Reading the interface of a minibinder with a polyketide cyclase family protein

The surface covered by the binder comprised a largely hydrophobic helix, nearby proline-containing loops and part of a β-sheet. It belonged to a Terrabacteria group protein of the polyketide cyclase / dehydrase and lipid transport family. All structures and effects on binding were computed with a model, and none was measured.

Target sequence: MYEFGDEQILQGDIDKLWAVFTDFARFPDWDPREEMAEIDGPFVPGATIRSKQKGNPGGTGKITRVESPNRWTGESPLPGGKLVIDHFLEPVRDGKVKVTKRYQVHGPLTLVFRLYFGPRVRKSISTTLTALEREAQRRG

Starting binder sequence: MSPELTAAVLELGRQSIEALAKLEASGDKSPAAERAFERDVFRAIREFRRRNGPPSIYYLIAFS

The 64-residue binder had three helices and a short tail. Helix 1 lay against target Pro79 and the stretch from Pro108 to Val112, helix 2 against Val112, Leu115 and Tyr116, and helix 3 against Asn56 and Phe117, while the tail reached Lys101. Each variant carried substitutions in the binder and was compared with the parent sequence, meaning the best design up to that point.

At the binder's N-terminus, p.Met1Asn ranked far worse. Methionine had rested on target Pro79, whereas the variant could not be placed reliably on the target. A short polar amide was probably a poor partner for the nonpolar proline ring.

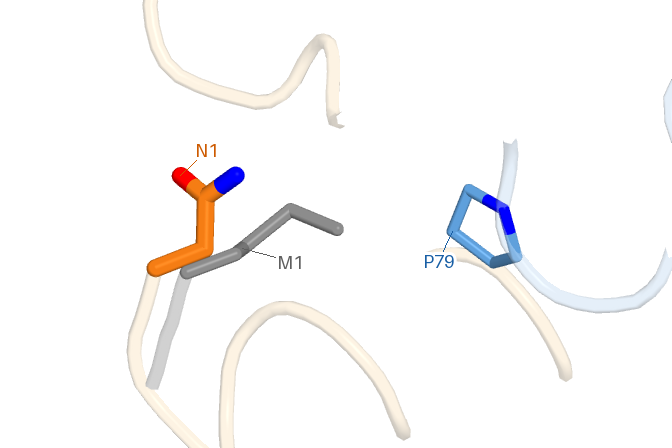
The p.Met1Asn substitution is overlaid on the parent pose near target Pro79, with the old side chain gray, the new one orange and the target blue. Dashes in these pictures mark polar contacts in a single prediction; the text counts only contacts that most of the models share.

In helix 1, p.Thr6Arg improved the modelled interface and entered the parent sequence. Threonine had only grazed target Pro79, but arginine packed against it. Arginine has a long hydrocarbon stem beneath its charge, so the gain may have come from reach.

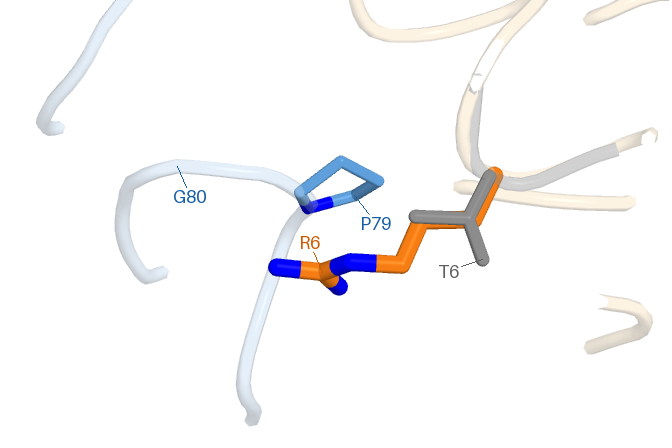
The p.Thr6Arg substitution is shown beside target Pro79 and Gly80.

The pair p.Leu20Ile and p.Phe63Asp was predicted to be very harmful. Binder Leu20 in helix 1 had touched target Leu111, and Phe63 in the tail had sat among target residues including Phe24, Ile49, Trp72 and Ile85. No dependable pose emerged for the variant. A carboxylate in such hydrophobic surroundings was a plausible cause, although neither substitution was tested alone.

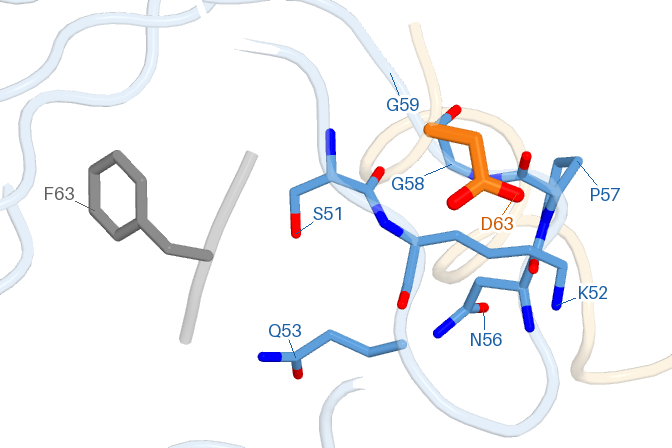
The p.Phe63Asp substitution is overlaid on the parent pose near target Ser51, Gln53 and Asn56 to Gly59.

Combining p.Phe37Trp with p.Ser64Leu gave a variant that ranked worse. In helix 2, tryptophan kept the contact with target Leu115 but lost Leu111. At the C-terminus, leucine exchanged serine's hydrogen bond to target Gln53 for packing against Phe24 and Phe27, with backbone bonds to His87 as well as Lys101. The added contacts evidently did not ensure a better result.

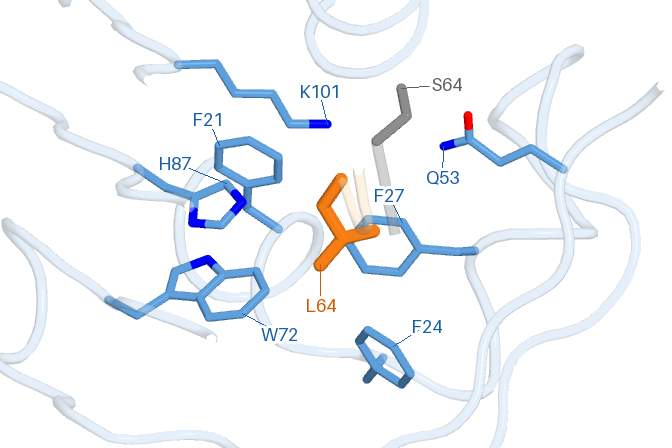
The p.Ser64Leu substitution is shown among target Phe24, Phe27, Gln53, His87 and Lys101.

In helix 3, p.Ile61Val was predicted to be harmless, but offered no advantage and was not kept. Isoleucine had no consistent partner in this parent sequence. Valine reached target Ser76 and Leu83, contacts that apparently added little.

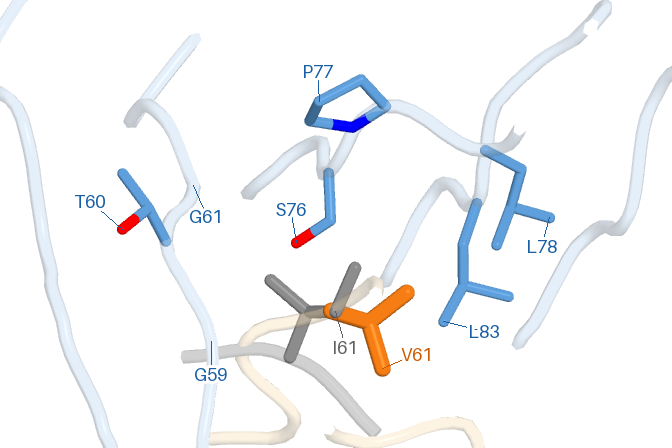
The p.Ile61Val substitution is shown with target Ser76, Leu78 and Leu83.

The variant with p.Val9Phe and p.Ser56Ala was superior by the score, and both substitutions were carried forward. In helix 1, phenylalanine met the same target residues as valine, Pro79 and Leu109, perhaps covering them more fully. In helix 3, alanine gave up serine's faint contact with target Phe117. Elsewhere, binder Leu12, Ile57 and Ile61 gained contacts with target Leu109, Tyr116 and Asn56, respectively. The credit belonged to the pair, since neither was isolated.

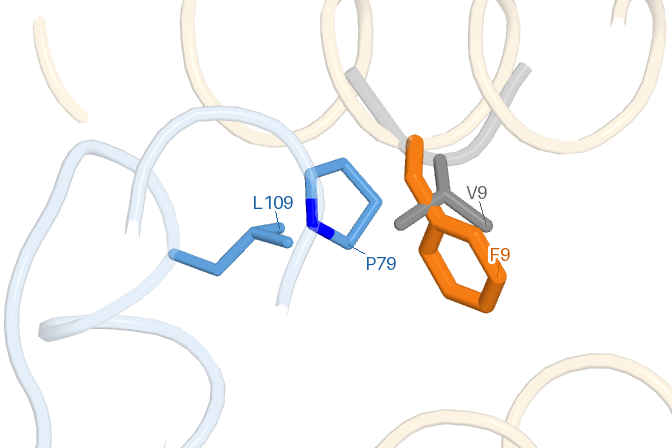
The p.Val9Phe substitution is shown beside target Pro79 and Leu109.

With p.Glu38Leu and p.Val41Tyr in helix 2, the modelled interface deteriorated. Both original residues had leaned on target Leu115. The binder now adopted another pose, with leucine against target Val112 and Tyr116 and tyrosine against Leu109 and Val112. The altered helix face may have fitted poorly in its former position.

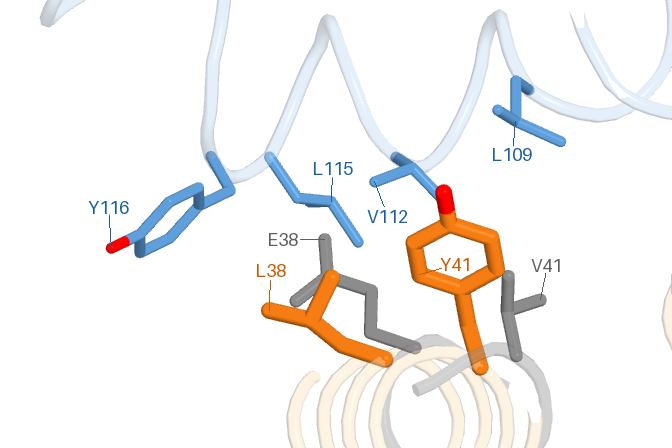
The p.Glu38Leu and p.Val41Tyr substitutions are shown near target Leu109, Val112, Leu115 and Tyr116, with the parent overlaid on the new pose.

The tail substitution p.Phe63Leu ranked about level with the parent sequence and was not adopted. Leucine retained target Ile49, Gly61, Ser76 and Ile85 and added Glu75, while binder Ile61 lost target Asn56. This patch of sheet seemed to accept a hydrophobic side chain without requiring an aromatic ring.

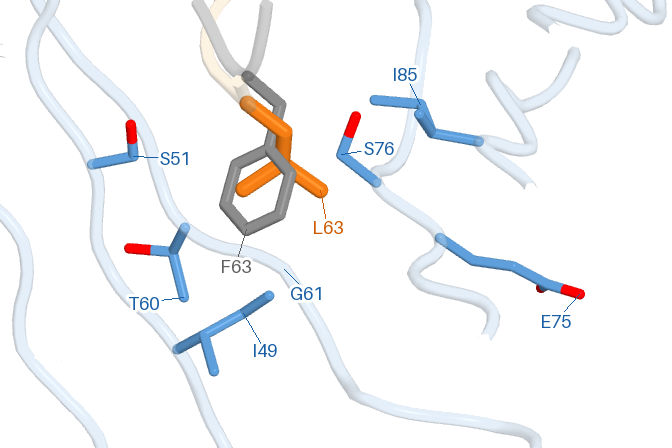
The p.Phe63Leu substitution is shown among target Ile49, Gly61, Glu75, Ser76 and Ile85.

Together, p.Ala62Phe and p.Ser64Gln left the ranking essentially unchanged. Alanine had touched target Gly58, whereas phenylalanine spread over Ser51, Gly59, Thr60 and Ser76. Glutamine lost serine's contact with target Gln53 but met Phe27 and hydrogen-bonded to Asp31, Glu34 and Lys101. Binder Ile61 meanwhile parted from target Asn56 and Phe113, possibly offsetting these gains.

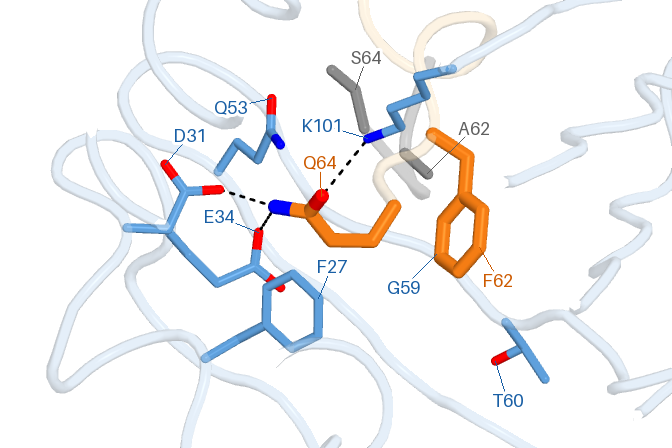
The p.Ala62Phe and p.Ser64Gln substitutions are shown near target Asp31, Glu34, Gly59, Thr60 and Lys101, with the parent overlaid on the new pose.

Back in helix 1, p.Ile17Glu was neutral by the score. Glutamate lay against target Pro108 as isoleucine had, and binder Ser16 gained a hydrogen bond to that proline's backbone. The methylene groups of glutamate probably supplied enough packing, but the parent sequence was retained.

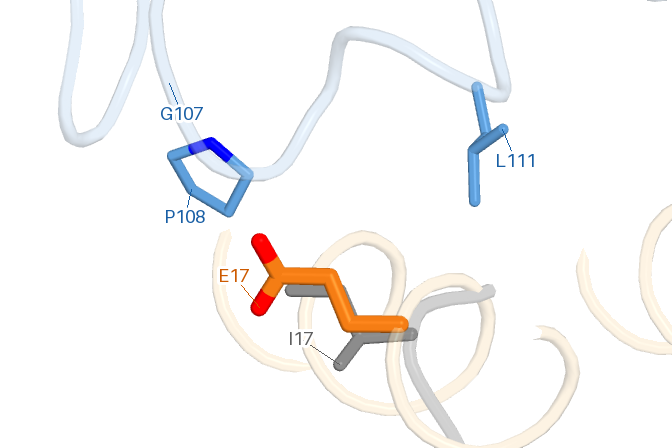
The p.Ile17Glu substitution is shown beside target Gly107, Pro108 and Leu111.

A variant carrying p.Arg6Ile and p.Glu38Phe ranked far worse. Isoleucine only brushed target Pro79, much as the similarly short, β-branched threonine had. Phenylalanine preserved the contact with target Leu115, but binder Phe37 lost target Leu111, and binder Ile61 lost target Asn56 and Phe113. Either substitution could have contributed.

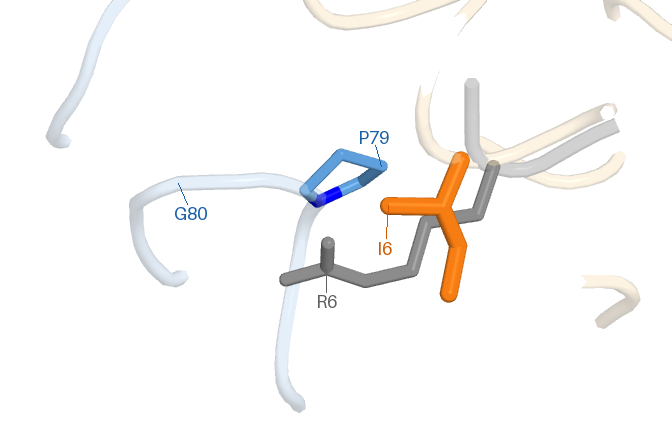
The p.Arg6Ile substitution is shown beside target Pro79 and Gly80.

On its own, p.Ser64Gln made no appreciable difference to the ranking. In place of serine's contact with target Gln53 and backbone bond to Lys101, glutamine again reached Phe27 and hydrogen-bonded to Asp31, Glu34 and Lys101. Polar groups must shed water to pair with each other, which may explain why the new bonds brought no net benefit.

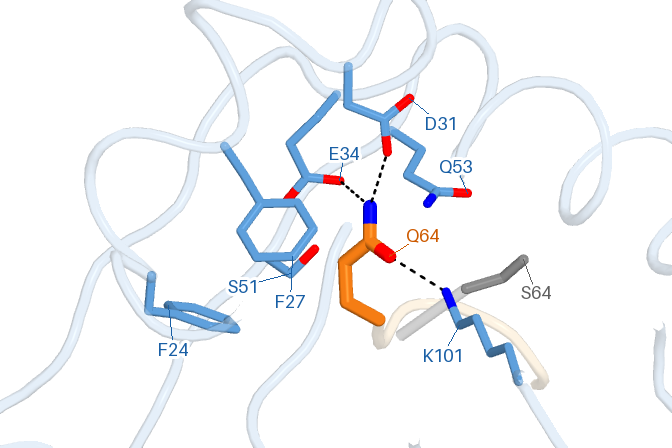
The p.Ser64Gln substitution is shown among target Phe27, Asp31, Glu34, Gln53 and Lys101.

The single substitution p.Glu38Val was predicted to be harmful. The pose changed, and valine met target Val112 where glutamate had met Leu115. Every variant with a hydrophobic residue here had fared worse, suggesting that glutamate helped set the orientation of helix 2, perhaps because its charged tip preferred solvent.

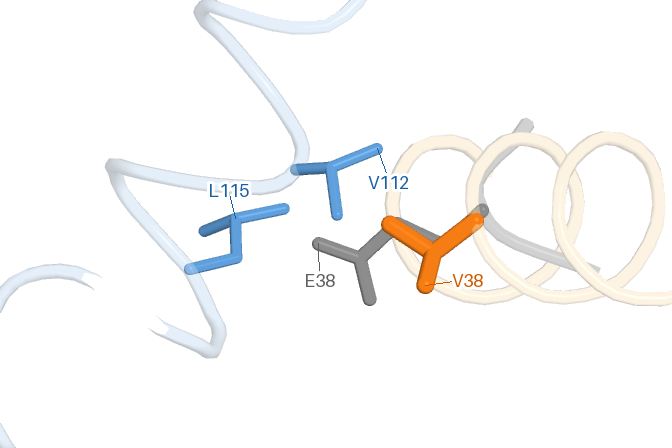
The p.Glu38Val substitution is shown near target Val112 and Leu115, with the parent overlaid on the new pose.

Pairing p.Ser16Ala with p.Ala62Phe was predicted to be harmless, though neither was kept. Alanine in helix 1 maintained serine's contact with target Leu111. Binder Phe62 moved from target Gly58 onto the sheet, taking over Ile49, Gly61 and Ser76, while binder Phe63 shifted to target Gln53 and Asn56. One ring appeared simply to have replaced the other.

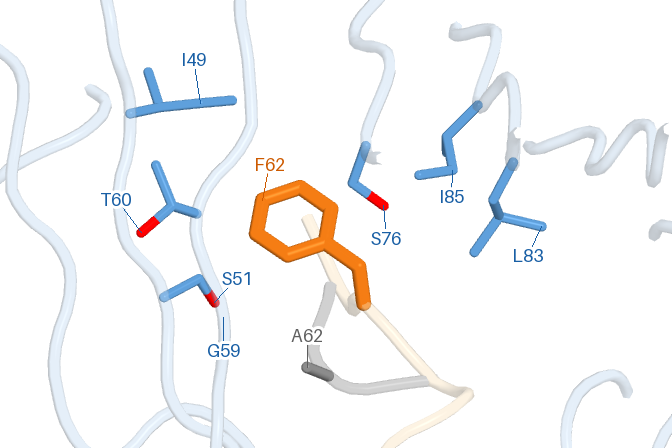
The p.Ala62Phe substitution is shown among target Ile49, Ser51, Thr60, Ser76 and Ile85.

With p.Ile61Ala, the modelled interface improved, and this variant became the parent sequence. Isoleucine had by then been lying against target Asn56, Phe113 and Phe117. Alanine kept Phe117 and formed a backbone hydrogen bond to Asn56. Binder Ala62 moved from target Gly58 to Pro57, and binder Ser64 gained a backbone bond to target Tyr103, although binder Leu60 lost target Leu78 and Phe113. Removing bulk may have let the main chain settle, in a way that the smaller trim to valine had not in an earlier parent.

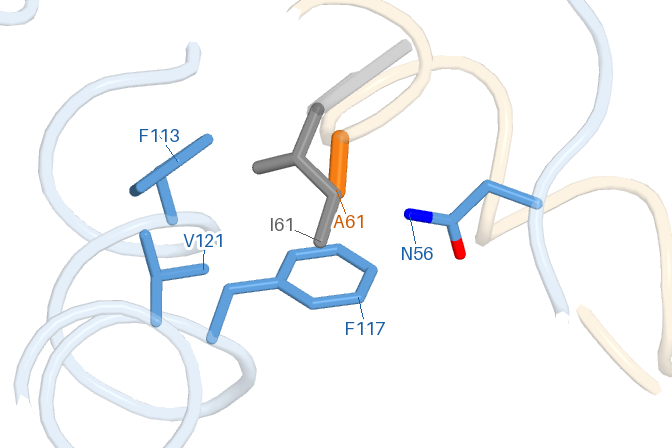
The p.Ile61Ala substitution is shown with target Asn56, Phe113, Phe117 and Val121.

The combination of p.Met1Phe and p.Arg6Trp was markedly inferior by the score. Both rings kept contact with target Pro79, and tryptophan added Leu78, so local contacts did not explain the drop. At the other end of the binder, Ala62 returned from target Pro57 to Gly58, and binder Ser64 lost its bond to target Tyr103.

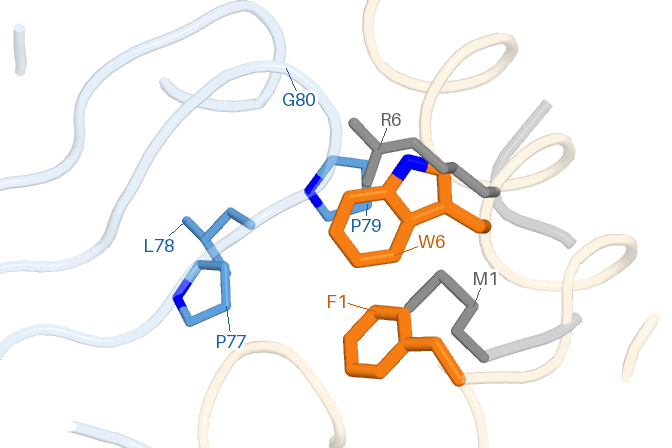
The p.Met1Phe and p.Arg6Trp substitutions are shown beside target Pro77, Leu78, Pro79 and Gly80.

In the middle of helix 1, p.Leu12Ala ranked worse. Leucine had bridged target Leu109 and Val112, whereas alanine made no lasting contact and the binder took up a different pose. Leucine's bulk probably helped hold the helix on this nonpolar patch.

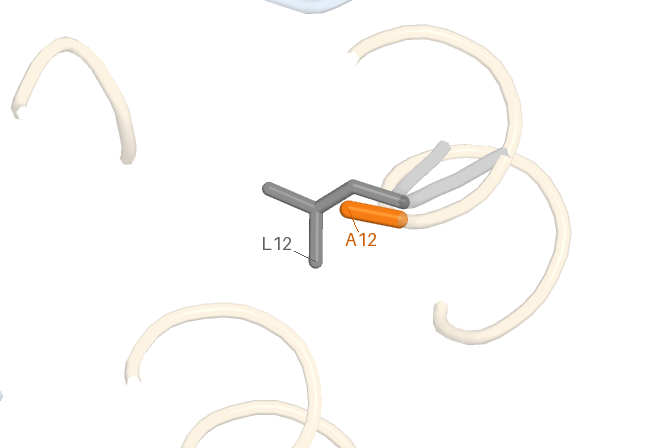
The p.Leu12Ala substitution is shown with the parent overlaid on the new pose and no target residue near enough to draw.

With p.Val41Arg and p.Ile57Val, the modelled interface deteriorated sharply. Arginine still touched target Leu115, but valine in helix 3 lost isoleucine's hold on Tyr116 and Phe117. The pose shifted, and binder Leu12, Phe42 and Ile45 lost target Leu109, Tyr116 and Val112, respectively. New contacts from binder Arg49 and Pro55 did not compensate. The charge beside a hydrophobic surface, the shortened side chain or both may have been responsible.

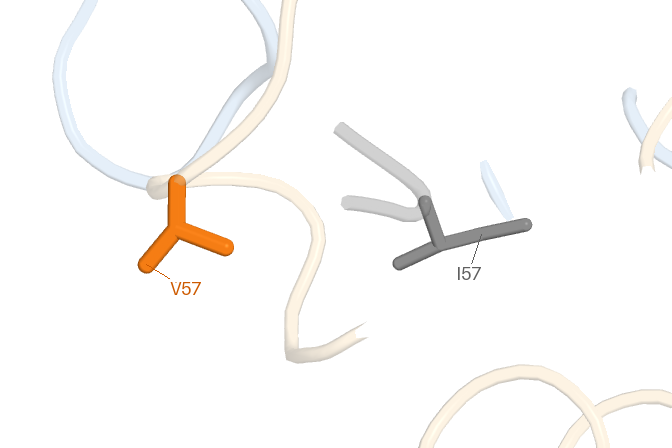
The p.Ile57Val substitution is shown with the parent overlaid on the new pose and no target residue within drawing distance.

The best design overall carried p.Thr6Arg, p.Val9Phe, p.Ser56Ala and p.Ile61Ala. It ranked far better than the starting binder, and its interface was predicted with confidence.

Final binder sequence: MSPELRAAFLELGRQSIEALAKLEASGDKSPAAERAFERDVFRAIREFRRRNGPPAIYYLAAFS

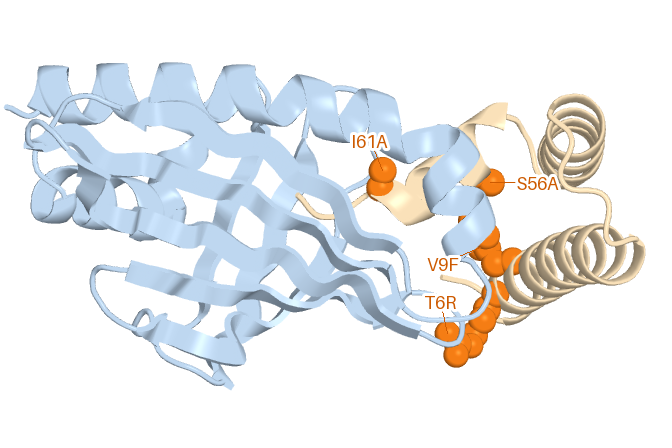
The whole final complex is shown with the target pale blue, the binder pale orange and the substituted side chains as orange spheres.

The predictions favored a broad hydrophobic face on the binder. Met1, Arg6, Phe9 and Leu10 gathered around target Pro79, with long, flexible side chains preferred at positions 1 and 6. Binder Leu12, Phe37, Val41, Phe42, Ile45 and Ile57 covered the target from Leu109 to Phe117, and position 38 did best as glutamate. Toward the tail, the predictions favored a small residue at 61, phenylalanine or leucine at 63 against target Ile49 and Ile85, and backbone hydrogen bonds to target Asn56, Lys101 and Tyr103.

They disfavored asparagine at binder position 1, truncation at 12 and hydrophobic replacements at 38. On the weaker evidence of paired substitutions, they also argued against charge at 41 or 63, a shorter side chain at 57, and aromatic rings at both 1 and 6. Larger side chains at 62 and 64 added contacts without any predicted gain in binding.